# A minibinder against a nucleoplasmin-like domain

The target was a nucleoplasmin-like domain-containing protein from Enterobacterales, possibly just one domain of it. Its binding site spanned several strands and nearby loops.

Target sequence: MITPLGKYQEWTCCVIGEKLSVVRGLIYILDKPEIEHPQQLQLVFSNNEKSVNFKCGKDGSSLELTYIPLQENDLGEYGKEVIIDISHRPLFVHLLEKILIEVSLVFSSMENNYIGVKLVFEGCLSLMIVNIGDEINILDSFPISYEKDEGIKYYKL

Starting binder, 66 residues: KERIKTQELLDRLLEFYKEEKGKDPNKTLKEIMDEFIEEMKGYEFSGQQLFSAMKEGIQILEKLEQ

This is the structural model for those sequences.
Amino acid sequence: MITPLGKYQEWTCCVIGEKLSVVRGLIYILDKPEIEHPQQLQLVFSNNEKSVNFKCGKDGSSLELTYIPLQENDLGEYGKEVIIDISHRPLFVHLLEKILIEVSLVFSSMENNYIGVKLVFEGCLSLMIVNIGDEINILDSFPISYEKDEGIKYYKL
Amino acid sequence: KERIKTQELLDRLLEFYKEEKGKDPNKTLKEIMDEFIEEMKGYEFSGQQLFSAMKEGIQILEKLEQ
Repeated sequence: MITPLGKYQEWTCCVIGEKLSVVRGLIYILDKPEIEHPQQLQLVFSNNEKSVNFKCGKDGSSLELTYIPLQENDLGEYGKEVIIDISHRPLFVHLLEKILIEVSLVFSSMENNYIGVKLVFEGCLSLMIVNIGDEINILDSFPISYEKDEGIKYYKL
Repeated sequence: KERIKTQELLDRLLEFYKEEKGKDPNKTLKEIMDEFIEEMKGYEFSGQQLFSAMKEGIQILEKLEQ
């Protein structure tokens, strides 16, 4: 259990009741942009001065919430990471300008760790940001069989 | 399929760098990185994980040389 609960609680207090306005990803590019698995994911809410980003934790299974600004990097032949506005991707476009109602931590019994966060917006629209296989995964819900097999639990903040 | 963790990639990269510099102090960082990628071809990891390990590894190594 190494997820910094206090950071998620503080962030939640700042963003509940606010509207999602922009989604940015720090996107790895070698041959093509790896938009489905951002190196970091930024969610920007209206009327919120604190901009936070999500990235995989050093333990390999947790999802870290950080205040460090997104930073592009170029390693030449080994690829680069760039900041891309991904707000209009299918998973996000219907969430734009929707009010955030609830934040839950996502716990995995198989990892014995908090692997991410679940956001619920007005209209019962869900978004999950989770560390699976040491990379960010973004989905609206888990398959029922996955939840059962991995022992997924949700803890409302 | 179990993937090697990014932190393990980083730890192995730093160890490999030290070993190769010990054998040949004139090897460049690029030469060591290319050899490391070849050494790790038997493991399962994404290009994203390798990039992250290289980025952090270069930052660490540059600080040590200051």

All structures and binding effects here were computed, not measured, and may be mistaken.

In the starting model, the binder's third helix lay across the target's Tyr28, Gln39, Leu75 and Glu81. Its second helix met the target's Glu77 and Tyr78, and its first reached the target's Asp134.

## The first and second helices

The double swap T6Y/I37Y lowered the binder's predicted affinity and was dropped. In the first helix, Thr6 had hydrogen-bonded to the target's Asp134; tyrosine kept the backbone bond, lost the side-chain one and leaned on the target's Lys58. In the second helix, Tyr37 rested against the target's Tyr78, as isoleucine had. The lost bond was a plausible cost, but this mutant could not separate the swaps.

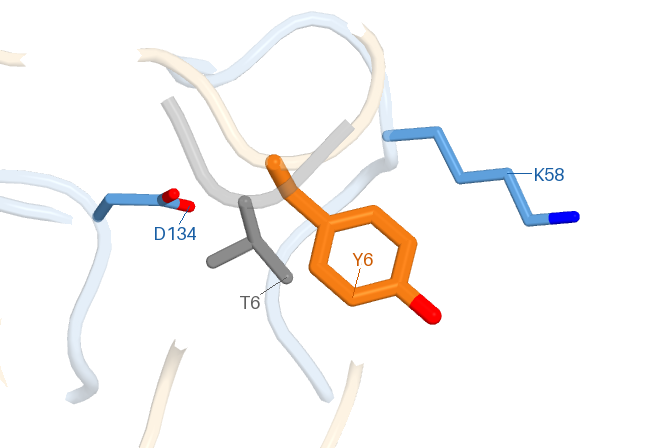
T6Y, with the old side chain in gray, the new one in orange, and the target's Lys58 and Asp134 in blue. Each close-up shows one of several predicted models, with close polar atoms joined by dashes; a bond that most other predictions lack is treated as absent in the text.

M33L made the binder bind better in the model, giving a new best design so far. Met33, in the second helix, had only grazed the target's Tyr78, whereas leucine packed against it. A branched, less flexible hydrophobic side chain probably fitted the ring more snugly.

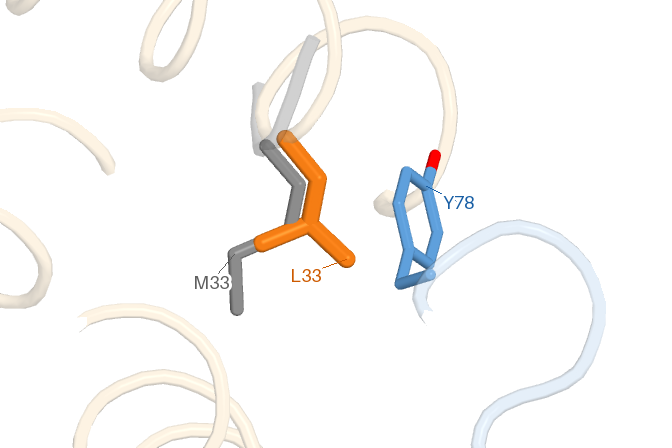
M33L beside the target's Tyr78.

## The third helix and the target's strands

Given F51I, the binder was expected to bind far worse than the best design so far. Its Phe51 had nestled among the target's Tyr28, Asn73, Leu75, Gly79, Lys80 and Glu81. Isoleucine picked up Gln39 but no longer reached Asn73, Gly79 or Lys80, suggesting that a short, branched side chain could not cover the same surface as a flat ring.

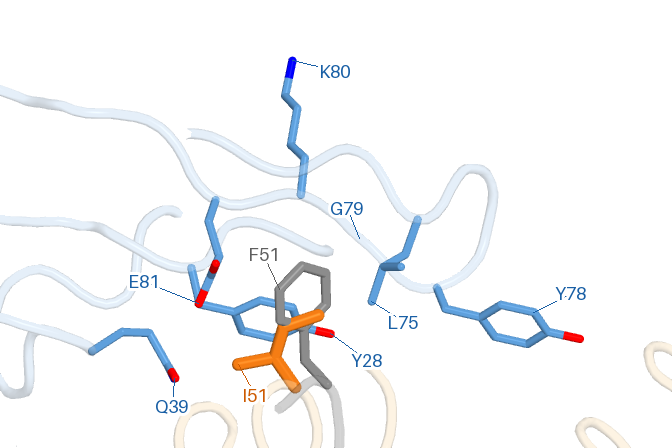
F51I among the target's Tyr28, Gln39, Leu75 and Glu81.

The F51Y swap left predicted affinity about the same, so phenylalanine stayed. Tyrosine preserved most of the ring's packing and hydrogen-bonded to the backbone of the target's Asn73, while the binder's Gln48 lost some contact with the target's Gln39. The site apparently had room for a hydroxyl without rewarding it.

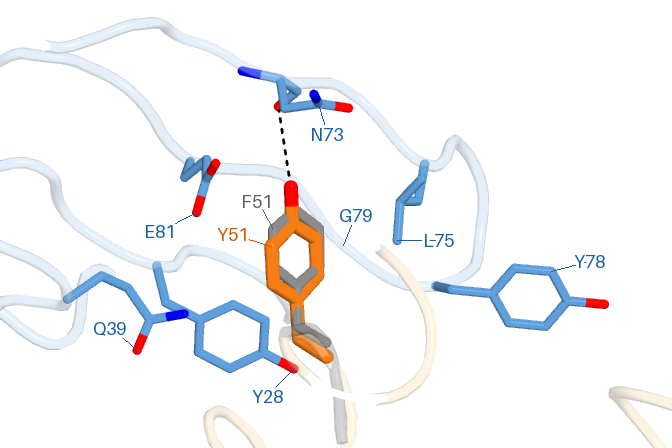
F51Y with the target's Tyr28, Asn73, Leu75 and Glu81.

Q49R made no real difference to modelled binding and was not kept. The binder's Gln49 had packed against and hydrogen-bonded to the target's Asp134. Arginine kept that packing and bonded to the backbone of Asp134 and to the target's Gln39, but its positive charge produced no salt bridge.

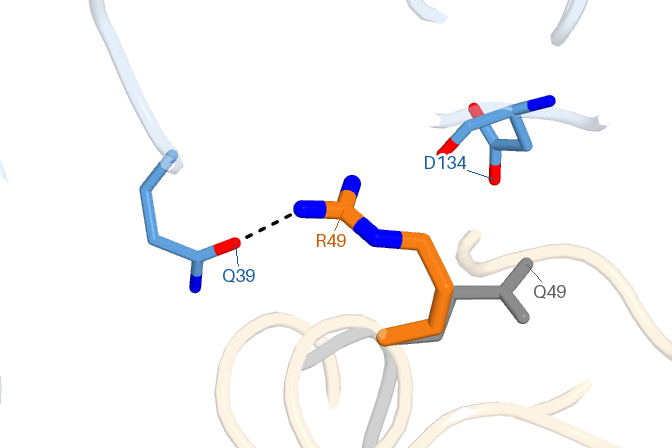
Q49R near the target's Gln39 and Asp134.

With K5R/F51Q, the binder was predicted to bind far worse. Previously, its loop residue Lys5 had bonded to the backbone of the target's Asp59, and its Phe51 had lain against the strands. The mutant could not be placed reliably, leaving no new contacts to read. Trading the ring for a polar amide was the likelier cause, though neither swap was isolated.

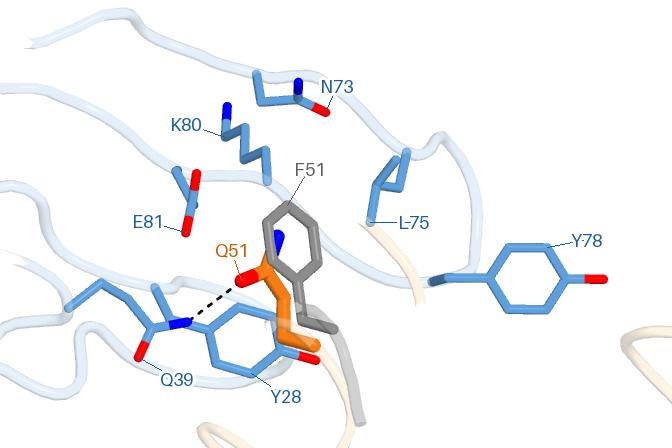
F51Q with the target's Tyr28, Asn73, Leu75 and Glu81.

The Q48N swap raised computed affinity and joined M33L in the best design so far. Shorter by one carbon, the binder's Asn48 let go of the target's Glu34, retained hydrogen bonds to Gln39 and the His37 backbone, and added one to Glu135. The binder's Ser46 also bonded to Glu135. The smaller residue may have let this end of the helix settle more comfortably.

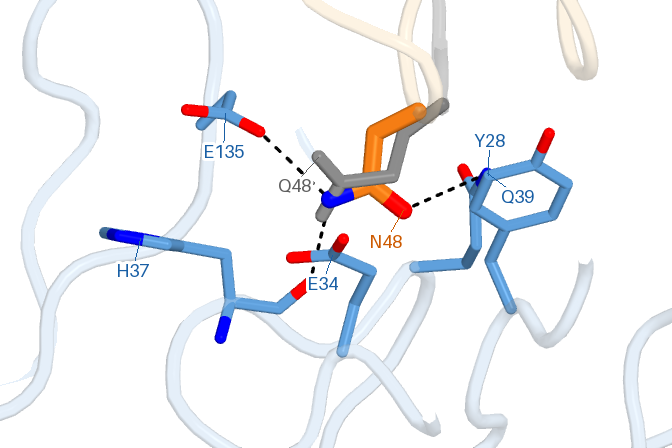
Q48N among the target's Tyr28, Glu34, His37, Gln39 and Glu135.

G47E/F51K made predicted binding far weaker. The binder's Gly47 had just brushed the target's Tyr28, against which its Phe51 had packed, and the mutant yielded no trustworthy arrangement. Burying charges is costly because they must shed water, which might explain the result, but the blame could not be divided between the swaps.

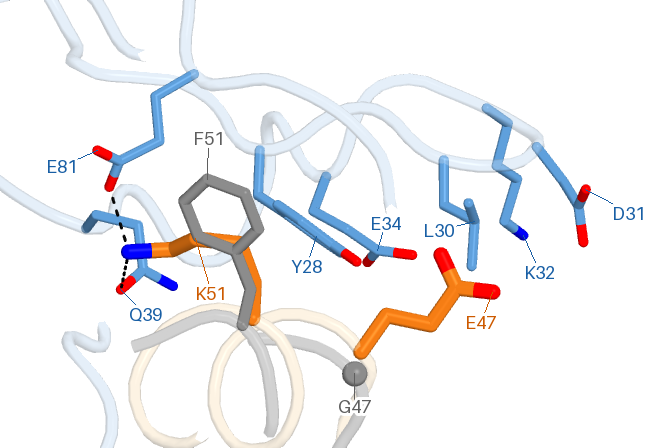
G47E/F51K near the target's Tyr28, Glu34, Gln39 and Glu81.

## The N-terminal loop and the second helix

Given K5N/E35A, the binder was expected to bind better, and both swaps were carried forward. Its Asn5, like the lysine in the best design so far, only skimmed the target's Asp59, Gly60 and Asp134. Position 35, in the second helix, made no lasting target contact before or after. Elsewhere, the binder's Gln49 gained packing against Asp134, while its Arg3 lost bonds to the target's Gly133 and Glu135. These contacts did not explain the gain.

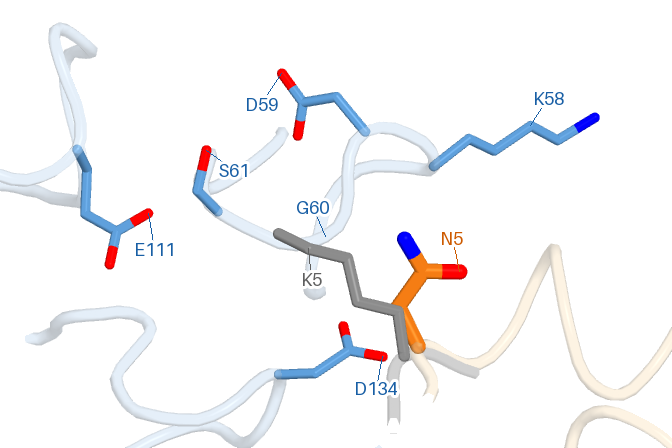
K5N near the target's Asp59, Gly60 and Asp134.

The I37F swap sharply reduced predicted affinity. The binder's Ile37 had pressed against the target's Tyr78, but phenylalanine found no steady contact, and the binder's Lys30 lost its backbone hydrogen bond to that tyrosine. Size alone seemed an incomplete explanation, since Tyr37 had maintained the packing in an earlier design that still carried Met33.

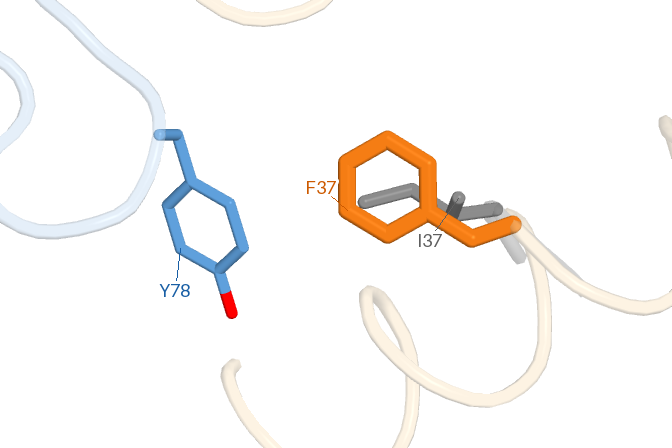
I37F beside the target's Tyr78.

## The patch around the target's Gln39

N48S/K55G made the binder bind worse in the model. Its Ser48 still bonded to the target's Gln39, but not to His37 or Glu135. Farther along the third helix, Gly55 gave up the lysine's salt bridge to the target's Glu81 and its packing there and on Asn73. Glycine also tends to loosen helices, but either swap could have contributed.

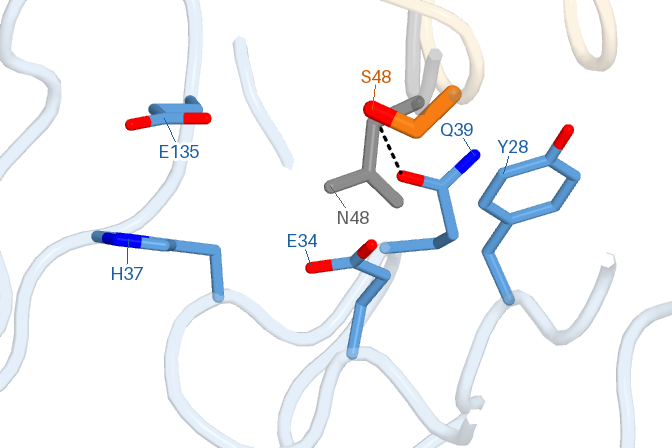
N48S with the target's Tyr28, His37, Gln39 and Glu135.

With N48Y, the binder was predicted to bind far worse. Tyrosine lay against the target's His37, Pro38, Gln39 and Glu135 and bonded to the Pro38 backbone, but lost asparagine's packing on Tyr28 and its bonds to His37 and Glu135. The binder's Ile58 also left the target's Leu75. The bulky ring probably fitted this polar patch poorly.

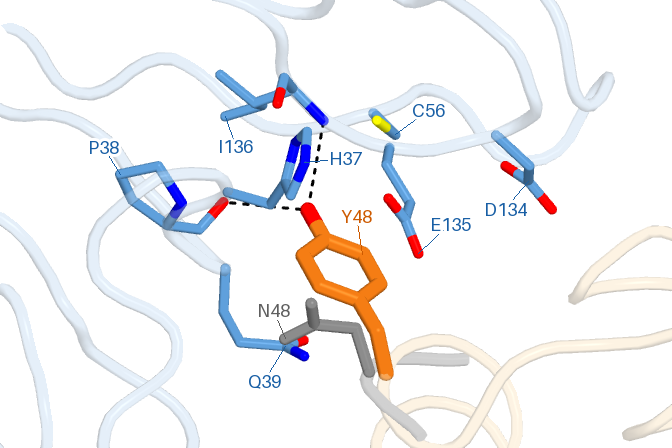
N48Y among the target's His37, Pro38, Gln39 and Glu135.

The N48G swap did not appreciably alter computed affinity, and asparagine stayed. Of the binder's contacts at this position, only the backbone hydrogen bond to the target's Gln39 survived. This suggested that avoiding bulk mattered more here than side-chain bonds, and hinted that K55G had been the costlier half of N48S/K55G.

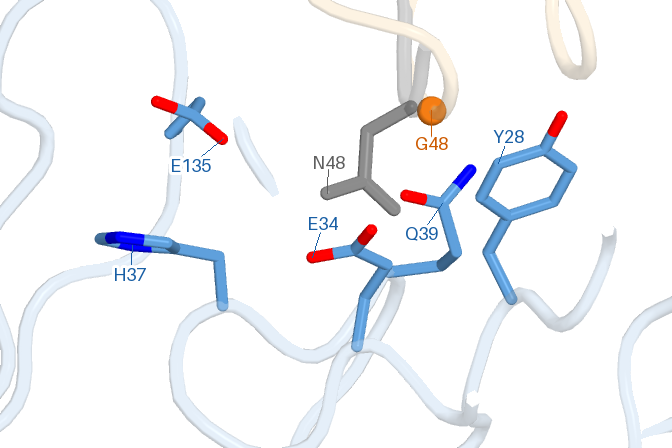
N48G with the target's Tyr28, His37, Gln39 and Glu135.

## The acidic loops and the surface around the target's Tyr28

T6Y on its own made predicted binding weaker. The binder's Tyr6 again rested on the target's Lys58 and kept only the backbone bond to Asp134. With the swap now isolated, it seemed likely that threonine held its hydroxyl at a distance that suited the carboxylate, whereas tyrosine carried it too far out.

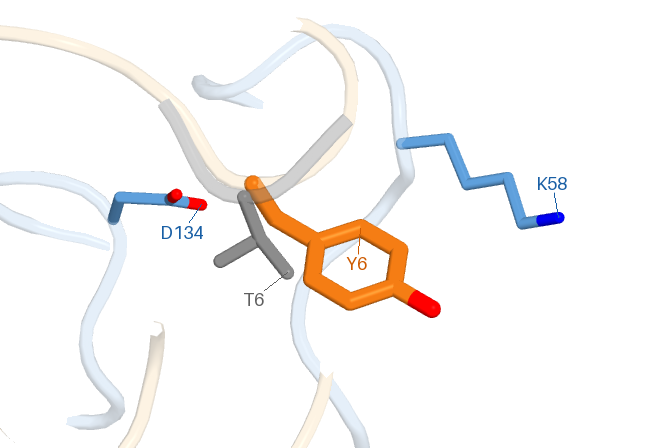
T6Y beside the target's Lys58 and Asp134.

Given K30H/G47I, the binder was expected to bind worse. In the second helix, Lys30 had formed a salt bridge with the target's Glu77; histidine, usually neutral, offered hydrogen bonds and packing instead. In the third, Ile47 packed against the target's Tyr28, which glycine had scarcely reached, while neighbouring Asn48 lost that ring and its bond to the target's His37. Lost charge pairing, crowding or both could have been responsible.

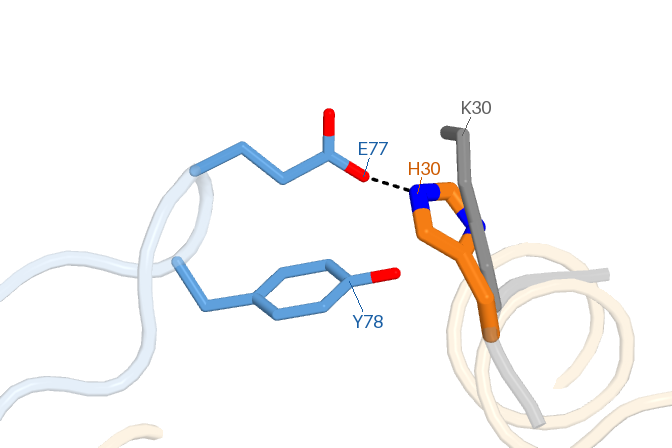
K30H beside the target's Glu77 and Tyr78.

The F51I swap, repeated on the best design so far, greatly decreased predicted affinity. Of the broad target surface beneath the binder's Phe51, isoleucine held only Tyr28 and Leu75. Improvements elsewhere had apparently not made the ring dispensable.

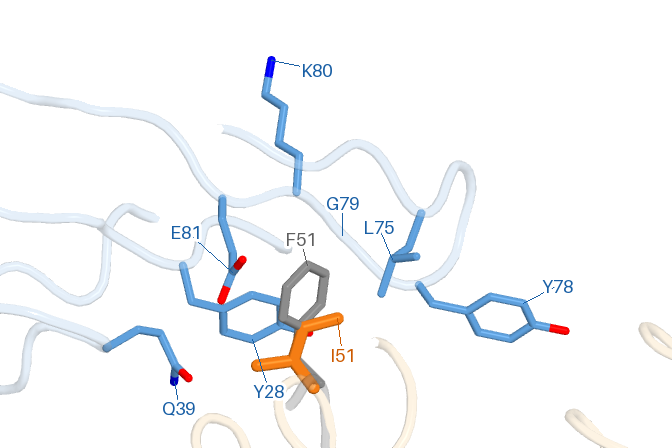
F51I with the target's Tyr28, Leu75, Gly79, Lys80 and Glu81.

## The whole interface

The best design overall carried K5N/M33L/E35A/Q48N and was predicted, with a confidently modelled interface, to bind far better than the starting binder.

Final sequence: KERINTQELLDRLLEFYKEEKGKDPNKTLKEILDAFIEEMKGYEFSGNQLFSAMKEGIQILEKLEQ

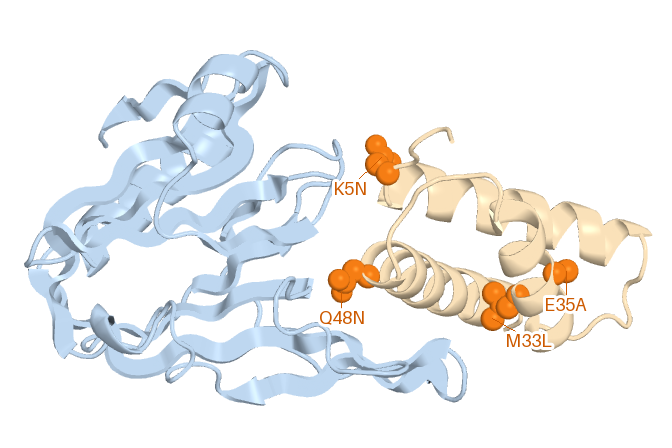
The final complex, with the target in pale blue, the binder in pale orange and the K5N/M33L/E35A/Q48N side chains as orange spheres.

Above all, the predictions favored an aromatic ring, phenylalanine or tyrosine, at binder position 51, spanning the target's strands around Tyr28 and Leu75. They preferred a small residue at 48, with asparagine and glycine doing about equally well. Aliphatic Leu33 and Ile37 suited the target's Tyr78, and the binder's short, polar Thr6 suited Asp134. Lysines at binder positions 30 and 55, paired with the target's Glu77 and Glu81, looked worth keeping, as did K5N/E35A, although that evidence came only from double swaps.

On the binder, the predictions argued against isoleucine at 51, tyrosine at 6 or 48, and phenylalanine at 37. Less certainly, they also disfavored replacing the ring at 51 with a flexible polar or charged side chain, or enlarging Gly47.